The starting design is a 94-residue minibinder that rests several strands and a helix against the bacterial immunity protein Imm1.

Target sequence: MEEIVKKRKTPALPDRIWIKYGNWEFHTGEHKEIRDLSENDVTGIVEKVRSGLCSSLYLTPDEDGEMEEGFFQLESAGGDGLIFLQISKEEERTAWACFDPDYLDSDGEAPIEPSDGQSVIPMKCTMRDWELAAKCVEWYVRTGEPYPGMDWLKLSW

Starting design: MAEKRLLRIFLTIIALEDGTADAKIRIRDMDTGERKTAYARILPDGRVEFSADADLSPYVREVIEERLQRAQAVHRRKGLPADMPIPVVFNVED

Modelled complex:
Amino acid sequence: MEEIVKKRKTPALPDRIWIKYGNWEFHTGEHKEIRDLSENDVTGIVEKVRSGLCSSLYLTPDEDGEMEEGFFQLESAGGDGLIFLQISKEEERTAWACFDPDYLDSDGEAPIEPSDGQSVIPMKCTMRDWELAAKCVEWYVRTGEPYPGMDWLKLSW
Amino acid sequence: MAEKRLLRIFLTIIALEDGTADAKIRIRDMDTGERKTAYARILPDGRVEFSADADLSPYVREVIEERLQRAQAVHRRKGLPADMPIPVVFNVED
Repeated sequence: MEEIVKKRKTPALPDRIWIKYGNWEFHTGEHKEIRDLSENDVTGIVEKVRSGLCSSLYLTPDEDGEMEEGFFQLESAGGDGLIFLQISKEEERTAWACFDPDYLDSDGEAPIEPSDGQSVIPMKCTMRDWELAAKCVEWYVRTGEPYPGMDWLKLSW
Repeated sequence: MAEKRLLRIFLTIIALEDGTADAKIRIRDMDTGERKTAYARILPDGRVEFSADADLSPYVREVIEERLQRAQAVHRRKGLPADMPIPVVFNVED
């Protein structure tokens, strides 16, 4: 099931870190895994995302990185300026993905190369705004929620 | 009635050396809430061996085999890090 959730007024960003595990890769091939995110880690990854340097990013509240509660995923390698960005909450059986309104009726795949080699990324779940992606990353890190200042494609199973 | 079960699968490659990879498979039956863990190994020739106690249907095995073969092909082309323990998560109706 798919539903568009319209953006809303953005409350103040909390001054805390909710997410416990991060794993990311830059377009250079440099890779990091961090199990206890610090403020410096958050600042660093948000700036790398804002600058378009991040090729993949996984964040989860699960300390061990197993992602059973949920996760944030970003992919952009080889995507010709496209960004895939999705948040899942596993107990709610729900995910929120970025989307391109022009491709909502498309079954096509995006030219994004997933970091894991396994994922299939739909063209409709893409965007091009790195500033907005960076806001989504920080909001998720500090709240565990999808950023309210963006429209989302809500997916249920 | 014909009942397909919705399975949520977390597939993690936990080692990748010389074209061989070990994988951890975590499965959640979304209808019953049951959880199980299985293991698999993909060999250099693309064959996939499942742990002896893996209680997986032929269809689920086929889906996982395809995913591991795809990951192996990408690793050979790009040299993906062997120590990237990020699960890939997907649904299977079985």

All structures and binding changes here are computed, not measured. The binder's Arg8, Lys24, Arg26 and Arg35 form salt bridges with target glutamates, and its Phe10 lies against target Met67, Glu68 and Glu90. Its fifth strand reaches target Tyr58, Met67 and Phe71, while its helix meets the target loop around Gln118. Each step modifies the best design so far, called the baseline.

Binder Asn91, on the fifth strand, rests against target Trp157. Does changing Asn91 to Tyr cost affinity?

Result: Yes, predicted affinity falls sharply, and the change is dropped. The variant has no reliable docked position, so a poor fit for the larger ring is only a guess.

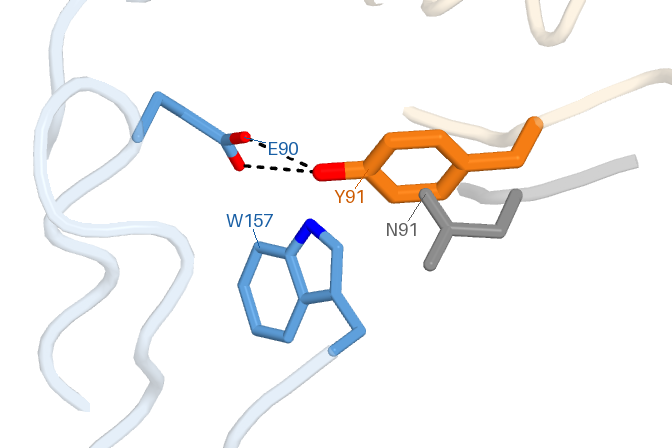
Asn91 to Tyr near target Glu90 and Trp157, with the old side chain gray, the new one orange and target residues blue. These views use one predicted model apiece and draw its polar contacts as dashes; the text follows the consensus of the predictions, so the two can differ.

Binder Gly79 sits in a loop, with no lasting target contact. How does Gly79 to Pro affect recognition?

Result: Predicted recognition improves, making this the baseline. Proline has no lasting contact either, but binder Val74, His75 and Pro87 gain contacts with target Glu113, Asp116 and Glu66, respectively. Its ring may stiffen the loop and position nearby residues.

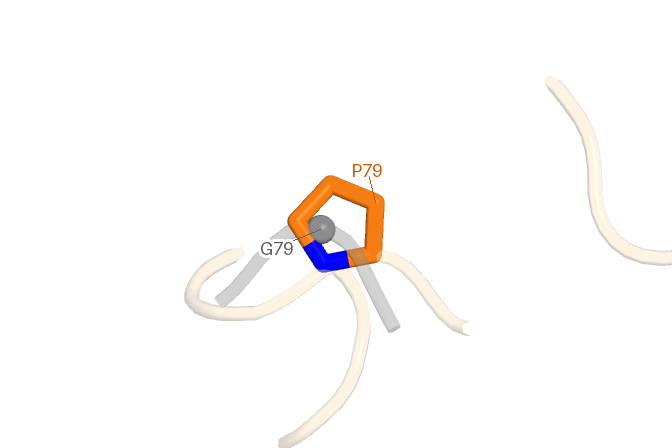
Gly79 to Pro, with no target residue close enough to draw.

Binder Leu11, on the first strand, touches target Gln118 and hydrogen-bonds to it through the backbone, while Arg35 on the third pairs with target Glu68. Which way, if any, do Leu11 to Arg and Arg35 to Pro together move binding?

Result: Downward in the prediction, so neither is kept. Arg11 hydrogen-bonds to Gln118, but Pro35 loses the salt bridge, and hydrogen bonds elsewhere disappear. Proline generally suits strands poorly, though either change could be responsible.

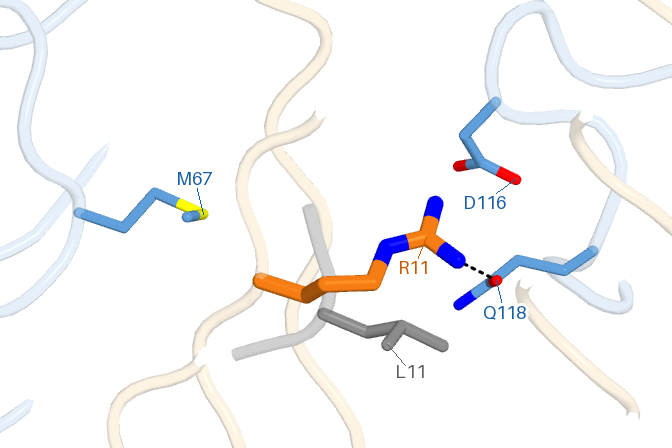
Leu11 to Arg, with target Met67, Asp116 and Gln118.

Binder Pro87, on the fifth strand, touches target Glu66 and Met67. Is Pro87 to Phe at least as good as the baseline?

Result: Yes, it surpasses the baseline in predicted binding and replaces it. Phe87 keeps Met67 and reaches target Tyr21, Asn23 and Tyr58. The binder shifts, trading some contacts and gaining a salt bridge from its Lys24 to Glu66. The ring probably suits this partly aromatic patch.

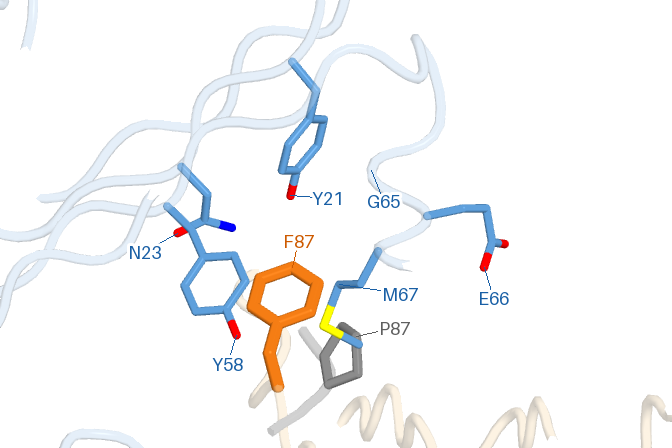
Pro87 to Phe, with target Tyr21, Asn23, Tyr58, Glu66 and Met67.

Binder Arg26, on the second strand, forms salt bridges with target Glu66 and Glu68. Would Arg26 to Tyr make binding worse or better?

Result: Worse, as modelled, so arginine stays. Tyrosine leans on Glu68 but cannot pair with either charge, which likely explains the loss.

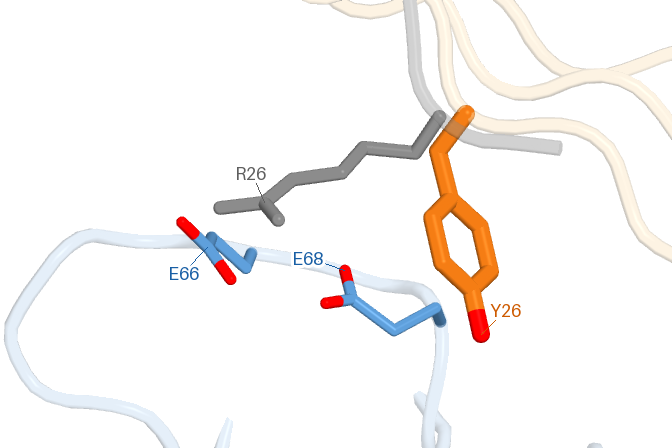
Arg26 to Tyr, with target Glu66 and Glu68.

Binder Leu11 now only grazes target Met67, and the binder's loop residue Lys78 has no stable contact. Do Leu11 to Lys and Lys78 to Leu together make the binder less effective?

Result: Yes, predicted binding is far weaker, and both are discarded. Lys11 hydrogen-bonds to target Gln118, while Leu78 finds no partner. These contacts neither explain the drop nor single out a cause.

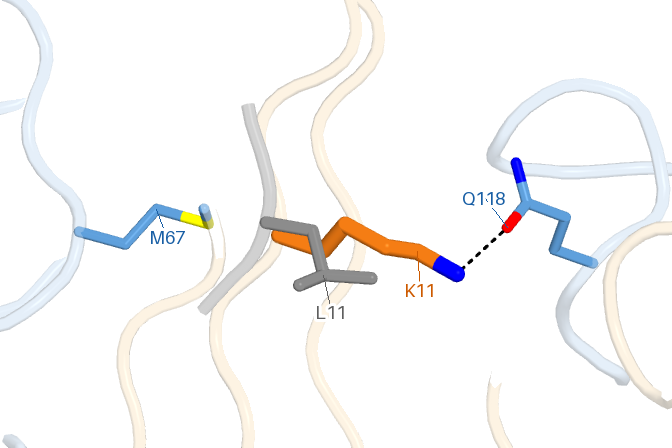
Leu11 to Lys, with target Met67 and Gln118.

Binder Lys24, on the second strand, pairs with target Glu66. Does the Lys24 to Asn variant lose affinity?

Result: Yes, computed affinity is lower, so lysine stays. The shorter, neutral asparagine loses touch with the target. A new salt bridge between binder Lys78 and target Glu113 apparently fails to compensate.

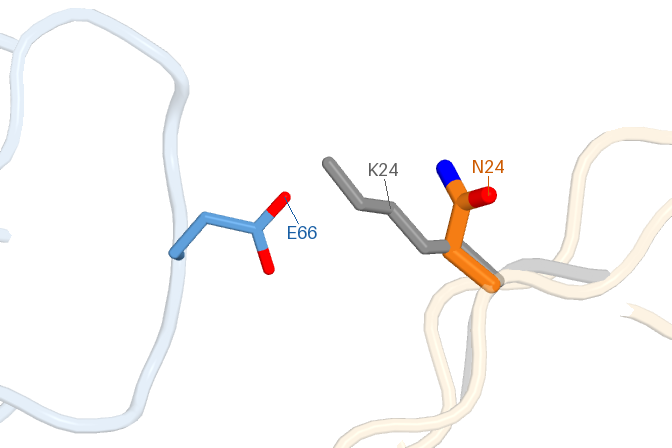
Lys24 to Asn, with target Glu66.

Binder Arg8, on the first strand, forms a salt bridge with target Glu90 and lies against target Trp157. What does Arg8 to Ile do to recognition?

Result: Predicted recognition suffers badly, and the baseline stands. No dependable bound arrangement emerges, plausibly because isoleucine lacks arginine's charge and reach.

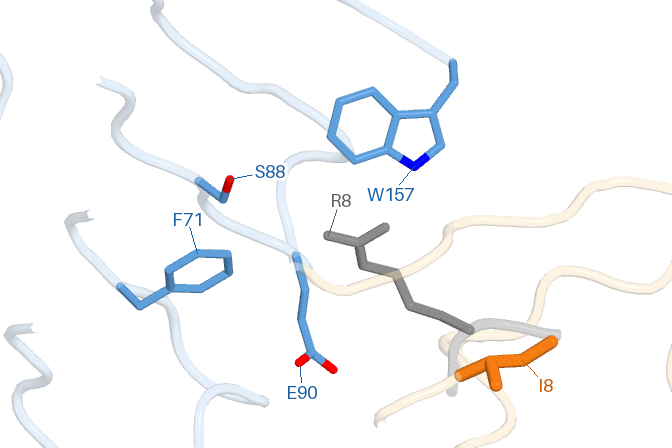
Arg8 to Ile, with target Phe71, Ser88, Glu90 and Trp157.

Binder Arg26 still bridges target Glu66 and Glu68. In what direction, if any, does Arg26 to His move binding?

Result: Predicted binding moves downward, and the change is dropped. Histidine hydrogen-bonds to both glutamates, while binder Phe87 loses contact with target Asn23. Histidine is mostly neutral, so, as with tyrosine, the missing charge is a likely cause.

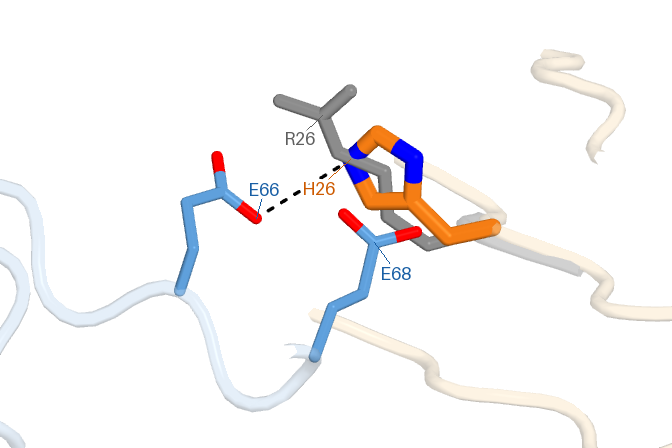
Arg26 to His, with target Glu66 and Glu68.

Binder Arg70, on the helix, touches target Gln118. Does Arg70 to Asn clear the bar set by the baseline?

Result: Yes, predicted binding roughly matches it, though the change is not adopted. Asparagine also touches Gln118, suggesting this contact needs no charge.

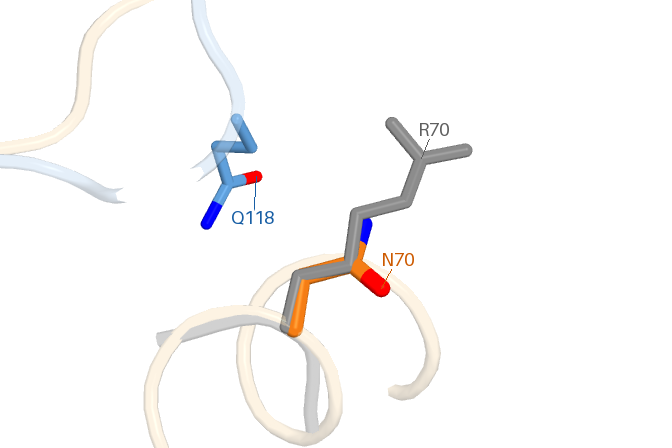
Arg70 to Asn, with target Gln118.

Binder Phe10, on the first strand, nestles against target Met67, Glu68 and Glu90. Would Phe10 to Trp bind worse or better?

Result: Neither, by prediction, so phenylalanine stays. Tryptophan keeps those contacts and adds hydrogen bonds to Glu90 and the Met67 backbone. Binder Arg8 loses its packing against Glu90, which may offset them.

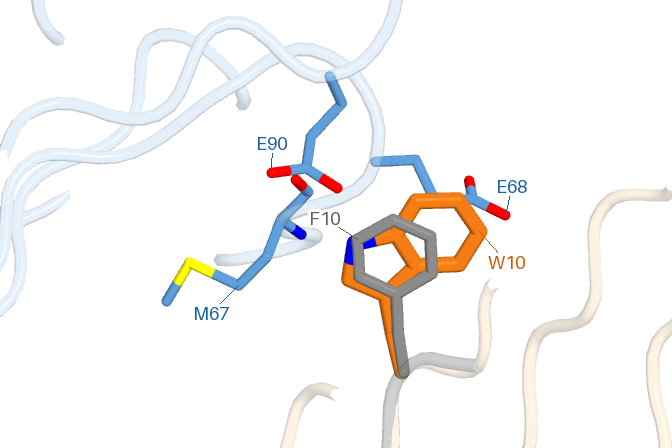
Phe10 to Trp, with target Met67, Glu68 and Glu90.

In the baseline, binder Arg8 holds target Glu90 and Trp157. Does Arg8 to Ser render the binder less effective?

Result: Yes, far less effective in the prediction, and it is rejected. Serine hydrogen-bonds to Glu90, but the salt bridge and Trp157 contact vanish, and binder Phe10 loses target Glu68. A small polar group seems a poor substitute.

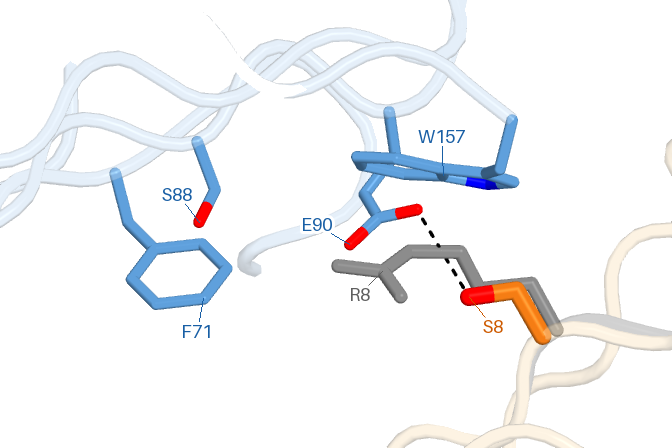
Arg8 to Ser, with target Phe71, Ser88, Glu90 and Trp157.

Binder Met84, in a loop, touches target Asn23, Glu25 and His31, while Val89 on the binder's fifth strand touches target Met67 and Phe71. Do Met84 to Ser and Val89 to Ile together cost affinity?

Result: No, predicted affinity rises, and both enter the baseline. Ser84 only brushes His31, and Ile89 keeps valine's partners. Isoleucine may fill that hydrophobic spot better, or serine may suit its polar surroundings, but the effects cannot be separated.

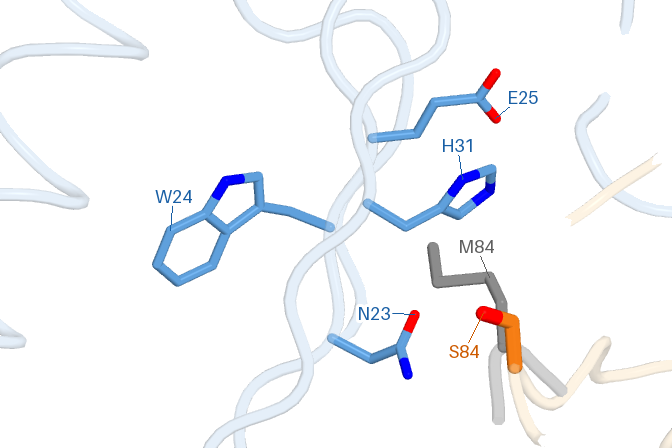
Met84 to Ser, with target Asn23, Trp24, Glu25 and His31.

Binder Tyr59, on the helix, has no persistent target contact. How does Tyr59 to Asn affect recognition?

Result: Predicted recognition looks essentially the same, and the baseline is unchanged. Asparagine also makes no lasting contact, which is presumably why little happens.

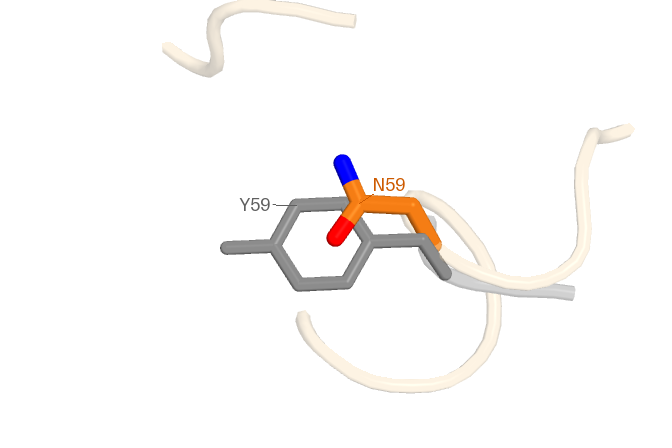
Tyr59 to Asn, with no target residue close enough to draw.

Binder Phe10 still lies against target Met67, Glu68 and Glu90. Which way, if any, does Phe10 to Val move binding?

Result: Steeply downward, as computed, so it is dropped. Valine keeps Met67 and Glu68 but misses Glu90, and among other rearrangements binder Arg8 loses target Trp157. Since tryptophan is tolerated, the site probably needs a large side chain.

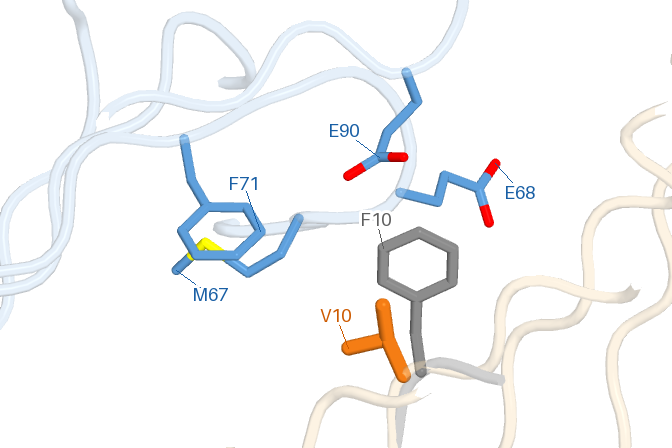
Phe10 to Val, with target Met67, Glu68, Phe71 and Glu90.

Binder Pro85, in a loop, touches target Glu33. Is Pro85 to Lys at least as good as the baseline?

Result: Yes, predicted binding is about equal, but proline stays. Lysine forms a salt bridge with Glu33 yet sits near the target's own positively charged Arg35, and binder Pro81 loses target His31. These effects may cancel.

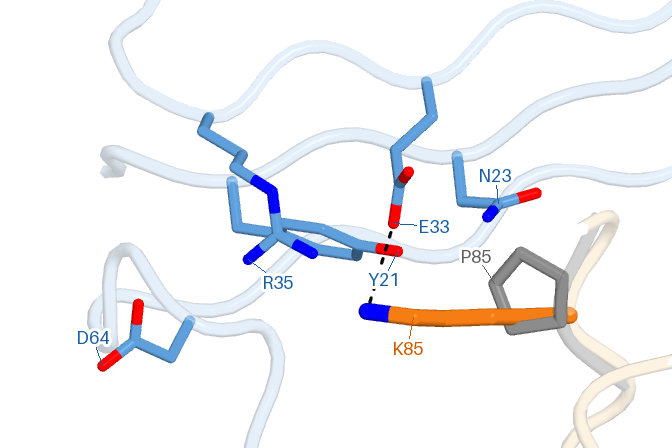
Pro85 to Lys, with target Tyr21, Asn23, Glu33, Arg35 and Asp64.

Binder Arg8 continues to pair with target Glu90 and touch Trp157. Would Arg8 to Gln make binding worse or better?

Result: Far worse in the prediction, so arginine remains. Glutamine hydrogen-bonds to Glu90 but misses Trp157, and binder Arg35 loses its salt bridge with target Glu68. Even a longer polar side chain apparently cannot replace arginine's combination of charge and packing.

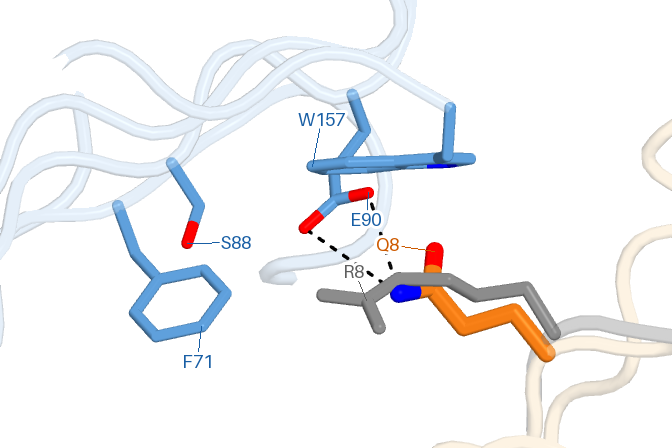
Arg8 to Gln, with target Phe71, Ser88, Glu90 and Trp157.

The best design carries Gly79 to Pro, Met84 to Ser, Pro87 to Phe and Val89 to Ile. It is predicted to bind far better than the start, with a confidently modelled interface.

Final design: MAEKRLLRIFLTIIALEDGTADAKIRIRDMDTGERKTAYARILPDGRVEFSADADLSPYVREVIEERLQRAQAVHRRKPLPADSPIFVIFNVED

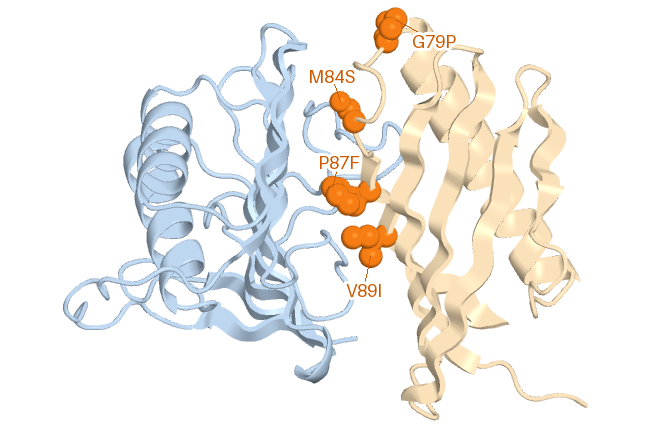
The final complex, with the target pale blue, the binder pale orange and side chains that differ from the start as orange spheres.

Against Imm1, the predictions favor long, positive binder side chains facing the target's glutamates: above all Arg8 at Glu90 and Trp157, then Lys24 at Glu66 and Arg26 between Glu66 and Glu68. They also favor a large aromatic at binder position 10 and phenylalanine at 87, against target Tyr21, Tyr58 and Met67. Proline at binder position 79 seems to help indirectly, while Ser84 and Ile89 are supported only as a pair.

The predictions argue against neutral replacements at binder positions 8, 24 and 26, even where hydrogen bonds remain, and against shrinking position 10. Positive residues at 11 fare poorly, though they appear only alongside other changes. An added salt bridge beside a like charge on the target, as at binder position 85, brings no predicted gain.